Minibinder design against a Pontibacter TlpA family protein disulfide reductase

Target, the TlpA family reductase: MRVFIIFFALCLVFTAQAQQQVVSKHVGAPMIPFVAEDMTGITYSSNELRGKVVVLNLWGTFCKPCILEMPELNRLKQSYAEKDVVFVSMSPEDKPIIKKFLKKHVFDFIILPGSAHYMKDFGNTVPQTILIDRVGIVREVHIGTMPVKVSSDEKGEKMYEFRSDDLKAKIDQLLSEQQID

Starting binder, 63 residues: QKEKDYLLELSIQYEEENGKIKLKFFFQIYSDDGSSSSISSEDLEDGKKFFKKIKKESLKDLN

Here is the predicted structure of the unmutated complex.
């Protein structure tokens, strides 16, 4: 019994430590550059996104948590339609796999397929949401979905609501910052 | 007694092994008193059941 408890606790500590190392490696540093094509053949260069806040989402079609938050991510993107924010996503999967997925699911972010090499620097946990400021510095690495508020209705049935208010506040803060360079 | 509200964050860790993708599910729970806990599952079927339950209950909340 004691051996199982110690082993289980150590596994949880190592997982949290690995996630913290991903965050500390990237936050405050220049973003890793990319040049990649989206699902329609349009090329996106990270250098050409300077001046705009970038919301970068890491996901995969195998990721149920990623899929669950997509409706709220789409609504979030829509609320910034006229702002200097670009919503980009990366999947390790090739275009045909993602194309099949999109027959049943709506994801309104720019989708960069075949991104396994780039994503490797952020570890192997998805989803992740990465906020990059107007000068290309990573300001946030959030591992996991947006928070889901779990509450009970009058009948005692559980209710689940994705909360984008923290993410919105961070995007708004970055948008308010002047691009000095 | 009414259960207090809490926040939940969901993620998966994925690895390729012998041409297959292996998944480990993480559920991070935050309570109102500022404490947090983490639950993980290596059983893919338990993870699938949980996400199906969340999806069904979320659809109820839309109505």
């Amino acid at each position: 019994m004691r051996v199982f408890i110690i082993f289980f606790a150590l596994c949880l500590v190592f997982t949290a430590q690995a996630q913290q190392q991903v965050v500390s490696k990237h936050v405050g540093a220049p973003m890793i550059p990319f040049v990649a094509e989206d699902m329609t053949g349009i090329t996106y260069s990270s250098n050409e996104l300077r001046g705009k806040v970038v919301v970068l989402n890491l996901w995969g079609t195998f990721c149920k948590p990623c899929i669950l938050e997509m409706p709220e991510l789409n609504r979030l993107k829509q609320s910034y339609a006229e702002k200097d924010v670009v919503f980009v996503s990366m999947s390790p999967e090739d275009k045909p796999i993602i194309k099949k997925f999109l027959k049943k699911h709506v994801f309104d972010f720019i989708i960069l397929p075949g991104s396994a090499h780039y994503m490797k620097d952020f570890g192997n946990t998805v989803p992740q949401t990465i906020l990059i400021d107007r000068v290309g510095i990573v300001r946030e690495v959030h591992i996991g979905t947006m928070p889901v508020k779990v509450s009970s209705d009058e009948k005692g049935e559980k209710m689940y609501e994705f909360r984008s208010d923290d993410l919105k506040a961070k995007i708004d803060q970055l948008l308010s910052e002047q691009q000095i360079d | 007694q009414k259960e207090k509200d809490y926040l939940l964050e969901l993620s998966i860790q994925y690895e390729e092994e012998n041409g297959k993708i292996k998944l480990k599910f993480f559920f991070q729970i935050y309570s109102d008193d500022g404490s947090s806990s983490s639950i993980s599952s290596e059983d893919l079927e338990d993870g699938k059941k949980f996400f199906k339950k969340i999806k069904k209950e979320s659809l109820k909340d839309l109505n």

The binder's first strand lay along the target, with Tyr6, Leu8, Leu10, Ile12 and Tyr14 making backbone hydrogen bonds to target Val150, Val148, Thr145, Val126 and Asn124, respectively. The last three covered a largely nonpolar patch at target Phe62, Cys63 and Pro65. The binder's helix rested against target Leu68 and Tyr160, and its Glu3 and Asp5 formed salt bridges with target Lys158 and Lys149. All structures and binding effects described here were predicted, and none was measured. Each round applied substitutions to the incumbent, the best design up to that point.

Round 1. Ser11→Tyr + Tyr14→Leu replaced a serine that only grazed the target and a tyrosine lying against target Phe62, Asn124 and Val126. The pair was predicted to impair binding and was dropped. Tyr11 reached target Thr145's neighbour Gly144 as well as Thr125, while Leu14 kept its backbone bonds but packed against Phe62 alone. Losing the broad aromatic ring may have outweighed the new contacts.

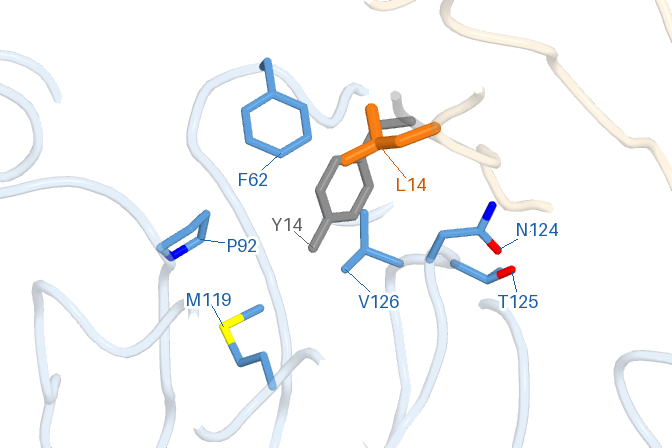
Tyr14→Leu near target Phe62, Asn124 and Val126, with the old side chain gray, the new one orange and target residues blue. In every panel, a dashed line is a polar contact in that particular model; a bond that most other predictions lack is treated as absent in the text.

Round 2. In Leu23→Arg + Ser40→Lys + Phe51→Tyr + Ser58→Thr, the only firmly engaged residue was Phe51, which touched target Lys64, Pro65 and Leu68. The variant was inferior by the score. In a shifted pose, Arg23 hydrogen-bonded to the backbone of target Phe62, but Tyr51 lost target Pro65. Added polarity may have suited this patch poorly.

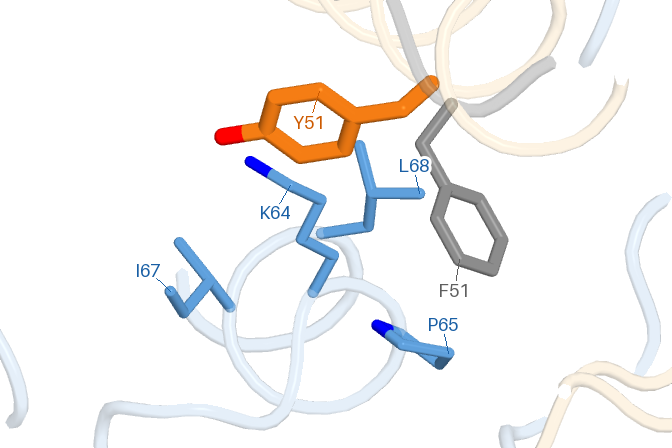
Phe51→Tyr beside target Lys64, Pro65 and Leu68.

Round 3. Leu7→Phe + Asp32→Glu changed a strand leucine resting on target Pro147 and Lys149, and a loop residue with no lasting contact. This was predicted to improve binding, and the variant became the incumbent. Phe7 retained only target Lys149, and Glu32 stayed unengaged. The binder shifted, bringing helix residues Asp43 and Asp46 to target Lys158, with Asp46 also hydrogen-bonding to target Tyr160. These gains may have offset some lost helix packing, though neither substitution was tested alone.

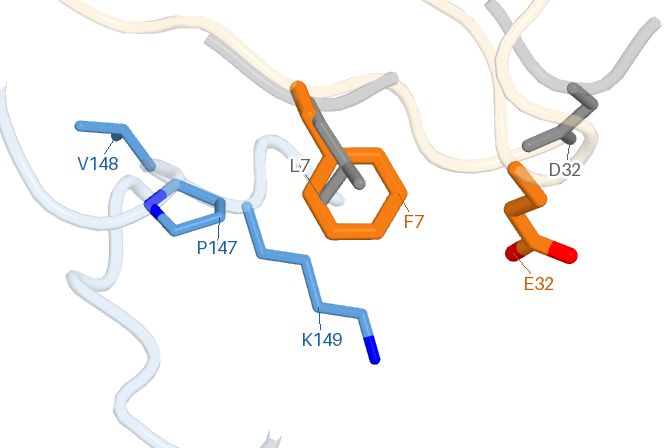
Leu7→Phe + Asp32→Glu, shown with target Pro147, Val148 and Lys149.

Round 4. Tyr14→Asp + Glu15→Pro altered the first strand where Tyr14 touched target Phe62, Pro92, Asn124 and Val126, and Glu15 brushed Asn124. By the score, the result was far inferior. No reliable pose emerged. Aspartate probably put a charge on a mostly nonpolar surface, and proline, with its constrained backbone, may have distorted the strand.

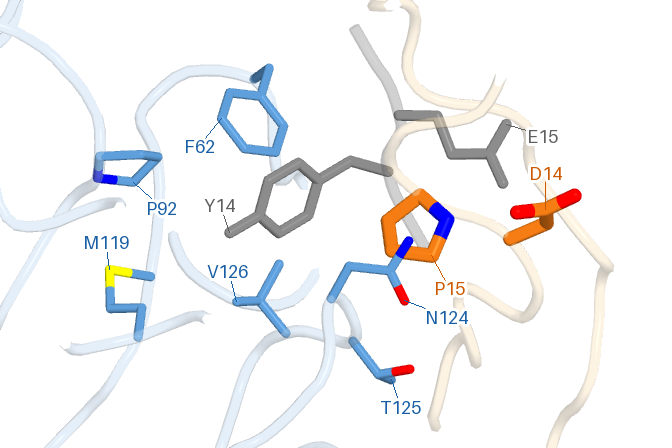
Tyr14→Asp + Glu15→Pro overlaid on the incumbent's pose, near target Phe62, Pro92 and Asn124.

Round 5. The substitutions were Leu10→Ala + Ile12→Phe + Tyr30→Val + Phe50→Tyr. Leu10 and Ile12 shared target Pro65, with Ile12 also on Cys63; Tyr30 skimmed target Pro147, and Phe50 met target Tyr160. The set was predicted to impair binding severely, and the binder could not be placed with confidence. Shrinking one strand side chain while enlarging its neighbour plausibly spoiled the fit around target Pro65, although the other changes could have contributed.

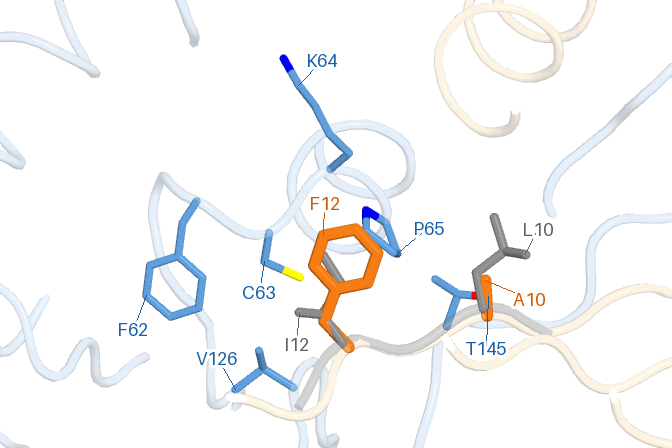
Leu10→Ala + Ile12→Phe with target Cys63, Pro65, Val126 and Thr145.

Round 6. Ile21→Gln + Tyr30→Glu affected the second strand, where Ile21 leaned on target Phe62 and Tyr30 was marginally in reach of target Pro147. The score rated it inferior. Neither new residue held a contact, the pose moved, and Asp43 and Asp46 lost target Lys158. Removing nonpolar cover from target Phe62 was one likely cost.

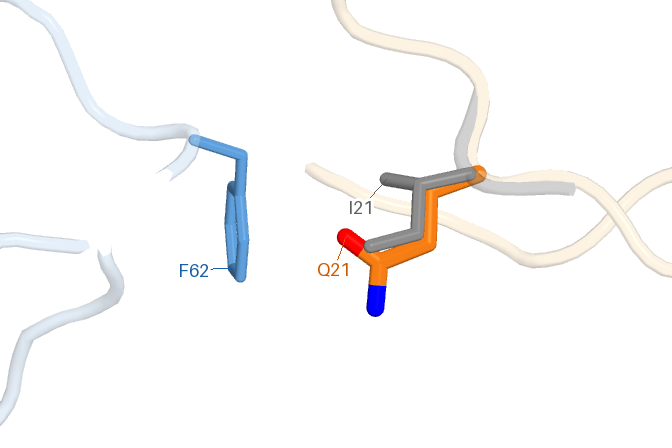
Ile21→Gln next to target Phe62.

Round 7. Lys4→Leu + Ser41→Asp + Leu44→Arg + Lys52→Glu changed a loop position and three helix positions, none in sustained contact with the target. Superior by the score, this variant took over as the incumbent. The new side chains were equally unengaged, so the contacts did not explain the gain.

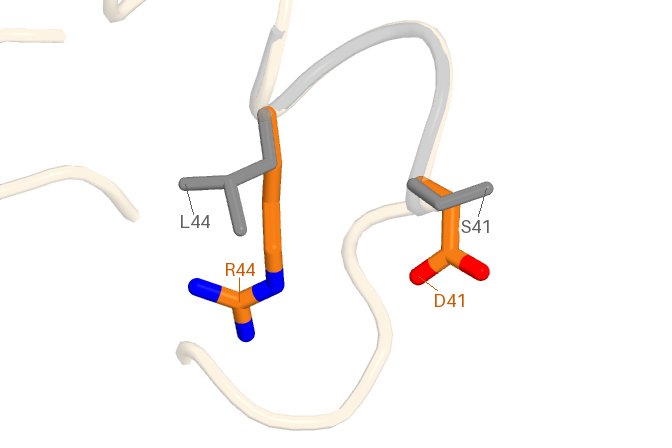
Ser41→Asp + Leu44→Arg, with no target residue near enough to draw.

Round 8. Next came Tyr14→Met + Asp43→Ser + Ile54→Thr + Ser58→Thr. Tyr14 occupied its site by target Phe62 and Pro92, Asp43 paired with target Lys158, and Ile54 covered target Lys64, Pro65 and Leu68, with Ser58 at the fringe. A large impairment of binding was predicted. The pose shifted and Thr58 bonded to the backbone of target Lys64, but the other three positions gave up target Pro92, Lys158 and Leu68, respectively. The losses probably added up.

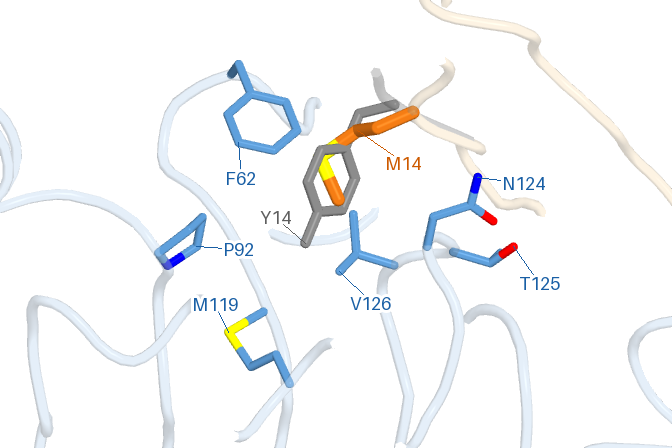
Tyr14→Met among target Phe62, Pro92, Asn124 and Val126.

Round 9. Asp5→His + Leu8→Ile + Glu9→His + Asp43→Tyr replaced a leucine on target Val150 and three acids, whose partners were target Lys149, His142 and Lys158. The variant proved far inferior by the score. Ile8 preserved the leucine's contacts and both histidines still packed against the target, but two salt bridges and the hydrogen bond to target His142 disappeared. Removing several negative charges from a lysine-bearing site seemed the likeliest cause.

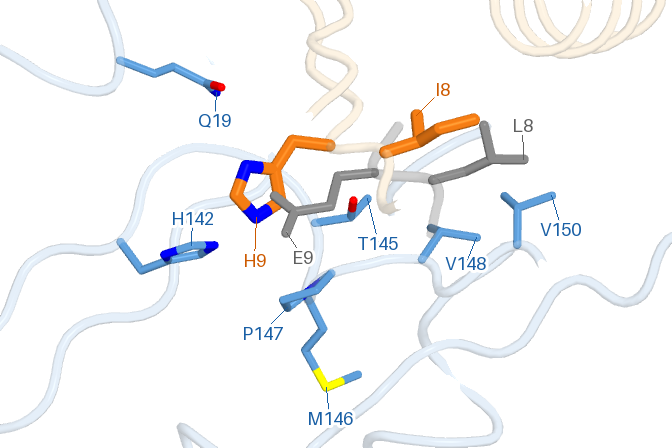
Leu8→Ile + Glu9→His with target His142, Pro147, Val148 and Val150.

Round 10. Asp5→Asn + Ile12→Arg + Tyr14→Trp + Asp46→Asn involved two strand residues over the target's Phe62 to Pro65 patch, and acids touching target Lys149, Lys158 and Tyr160. Binding was predicted to be greatly impaired. With no trustworthy pose, new contacts could not be assigned. Arginine in the nonpolar site of Ile12 was a reasonable suspect, as were the bulkier ring and the neutralized acids.

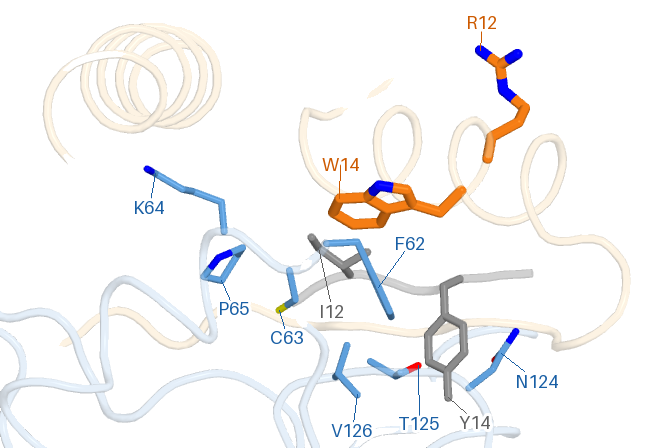
Ile12→Arg + Tyr14→Trp overlaid on the incumbent's pose, near target Phe62, Cys63, Pro65 and Val126.

Round 11. Tyr6→Phe + Phe50→Lys exchanged aromatics that lay on target Val150 and Tyr160, respectively. The design was inferior to the incumbent by the score. Both positions kept their partners, but the binder shifted and its N-terminal contacts rearranged, breaking the bridge from Asp5 to target Lys149. Lysine may also have matched the ring of target Tyr160 less well than phenylalanine.

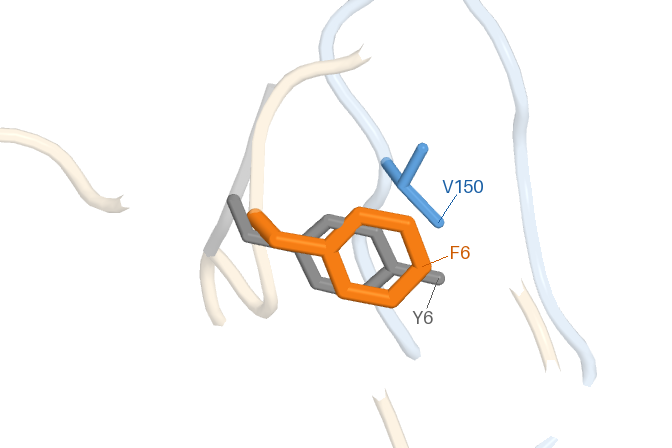
Tyr6→Phe beside target Val150.

Round 12. Glu9→Ile + Asp43→Ser removed two acids: Glu9 hydrogen-bonded to target His142 and touched Pro147, while Asp43 bridged to target Lys158. Together they were predicted to impair binding. Those contacts vanished, and Ile9 settled on target Gly144 in an altered pose. Extra packing by Ile12 apparently did not compensate.

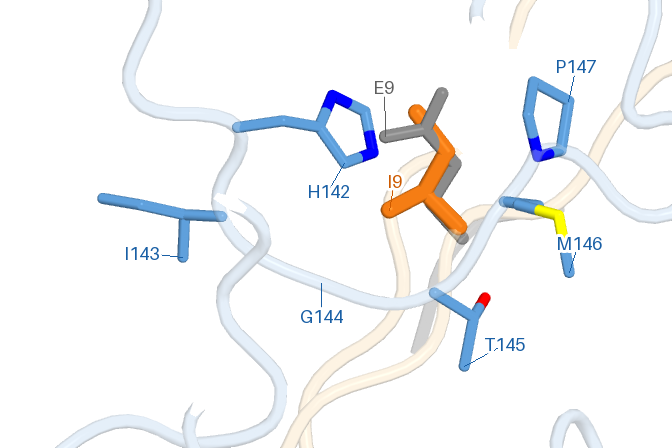
Glu9→Ile near target His142, Gly144 and Pro147.

Round 13. Tyr6→Ala + Tyr14→Leu replaced the ring on target Val150 and the ring spanning target Phe62, Pro92, Asn124 and Val126. By the score this was an inferior design. Backbone pairing survived at both positions, but Ala6 lost its packing and Leu14 again packed only against target Phe62. This suggested that side-chain coverage mattered in addition to strand pairing.

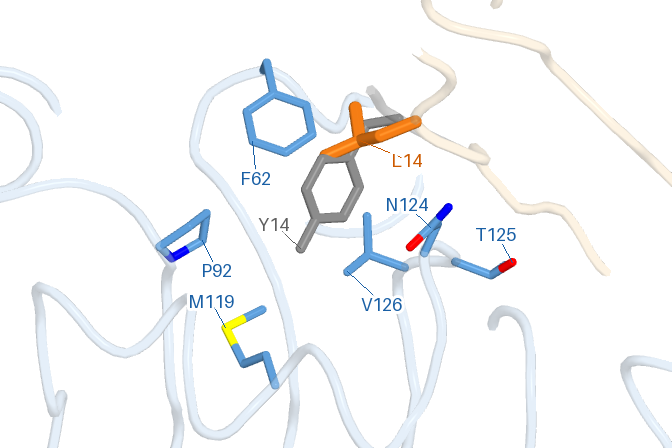
Tyr14→Leu with target Phe62, Pro92, Asn124 and Val126.

Round 14. Asp5→Lys + Leu8→Gly reversed the charge facing target Lys149 and deleted a side chain resting on target Val150. Predicted binding was essentially unchanged, and the incumbent stayed. Gly8 kept its backbone bond to target Val148, while the salt bridges at binder positions 5 and 43 were lost. New backbone bonding between Leu4 and target Ser152 may have made up the difference.

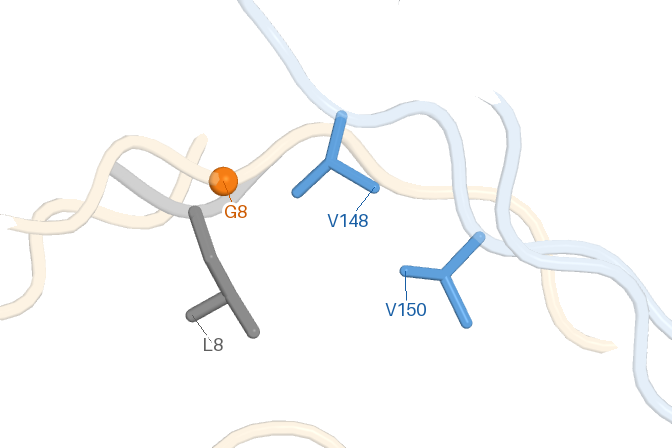
Leu8→Gly beside target Val148 and Val150.

Round 15. Lys2→Gln + Phe50→Asn changed a free loop residue and the helix phenylalanine against target Tyr160. The prediction was impaired binding. Gln2 remained free, and Asn50 both touched and hydrogen-bonded to target Tyr160, but the pose moved and Asp43 lost its salt bridge. As in round 11, a polar side chain seemed a poor replacement for the ring.

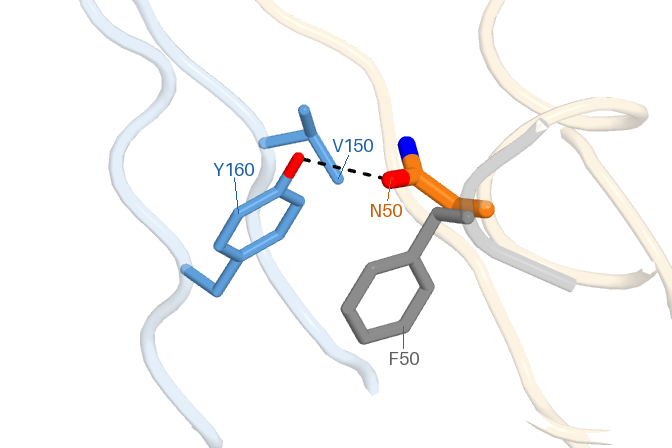
Phe50→Asn near target Val150 and Tyr160.

Round 16. Ile21→Leu + Ser58→Thr concerned residues that by then only skirted the target, Ile21 at Phe62 and Ser58 at Lys64 and Pro65. The pair was predicted to improve binding and was carried forward. In a shifted pose, Leu21 packed against target Phe62 while Thr58 stayed peripheral, and some contact with target Asn124 was lost. Better cover of target Phe62 was a plausible reason, but the leucine was never tested alone.

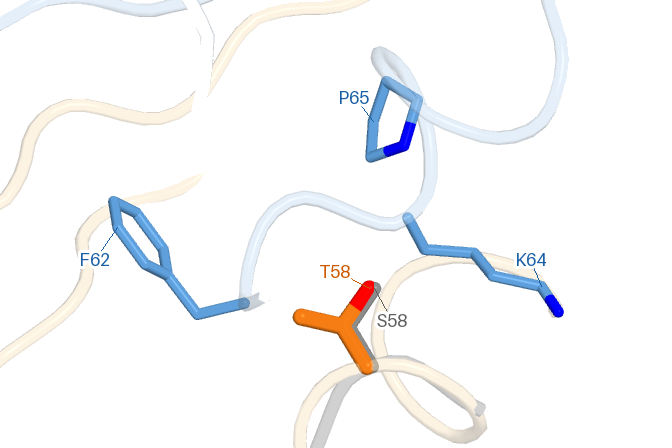
Ser58→Thr with target Phe62, Lys64 and Pro65.

Round 17. Leu8→Val + Gln13→Glu + Tyr14→Phe + Phe27→Tyr changed the leucine on target Val150, the tyrosine by target Phe62 and Pro92, and two residues with little or no contact. The score was about level, so the incumbent was retained. Val8 lost its packing, Phe14 reproduced the tyrosine's contacts, and some packing appeared elsewhere. The hydroxyl at position 14 therefore looked dispensable.

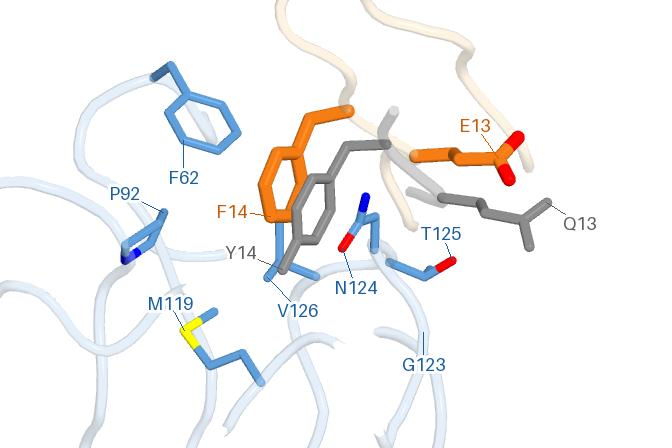
Gln13→Glu + Tyr14→Phe among target Phe62, Pro92, Asn124 and Thr125.

The best design came from round 16 and carried Lys4→Leu + Leu7→Phe + Ile21→Leu + Asp32→Glu + Ser41→Asp + Leu44→Arg + Lys52→Glu + Ser58→Thr. It was far superior to the start by the score, and its interface was predicted with confidence.

Final binder: QKELDYFLELSIQYEEENGKLKLKFFFQIYSEDGSSSSISDEDREDGKKFFEKIKKETLKDLN

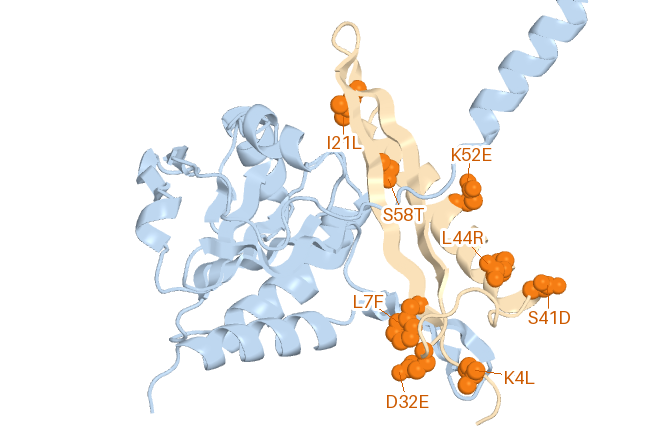
The final complex, with the target pale blue, the binder pale orange and side chains that differ from the start as orange spheres.

The predictions favored a binder strand paired with the target's backbone through positions 6, 8, 10, 12 and 14, together with nonpolar cover for target Phe62, Cys63, Pro65 and Leu68. Aliphatic side chains supplied that cover at binder positions 10, 12, 21, 23 and 54. Position 14 did best with tyrosine or phenylalanine, and position 50 with phenylalanine against target Tyr160. Tyr6 covered target Val150, whereas position 8 tolerated smaller residues.

Around this core, the predictions favored acids: Glu9 toward target His142, and Glu3, Asp5, Asp43 and Asp46 toward target Lys149 and Lys158, although some salt bridges were expendable when other contacts formed. The changes to avoid, all inferred from combined substitutions, were removing several of those acids at once, placing charge at position 12 or 14, resizing positions 10 and 12, putting proline in the first strand, and making position 21, 50 or 54 polar.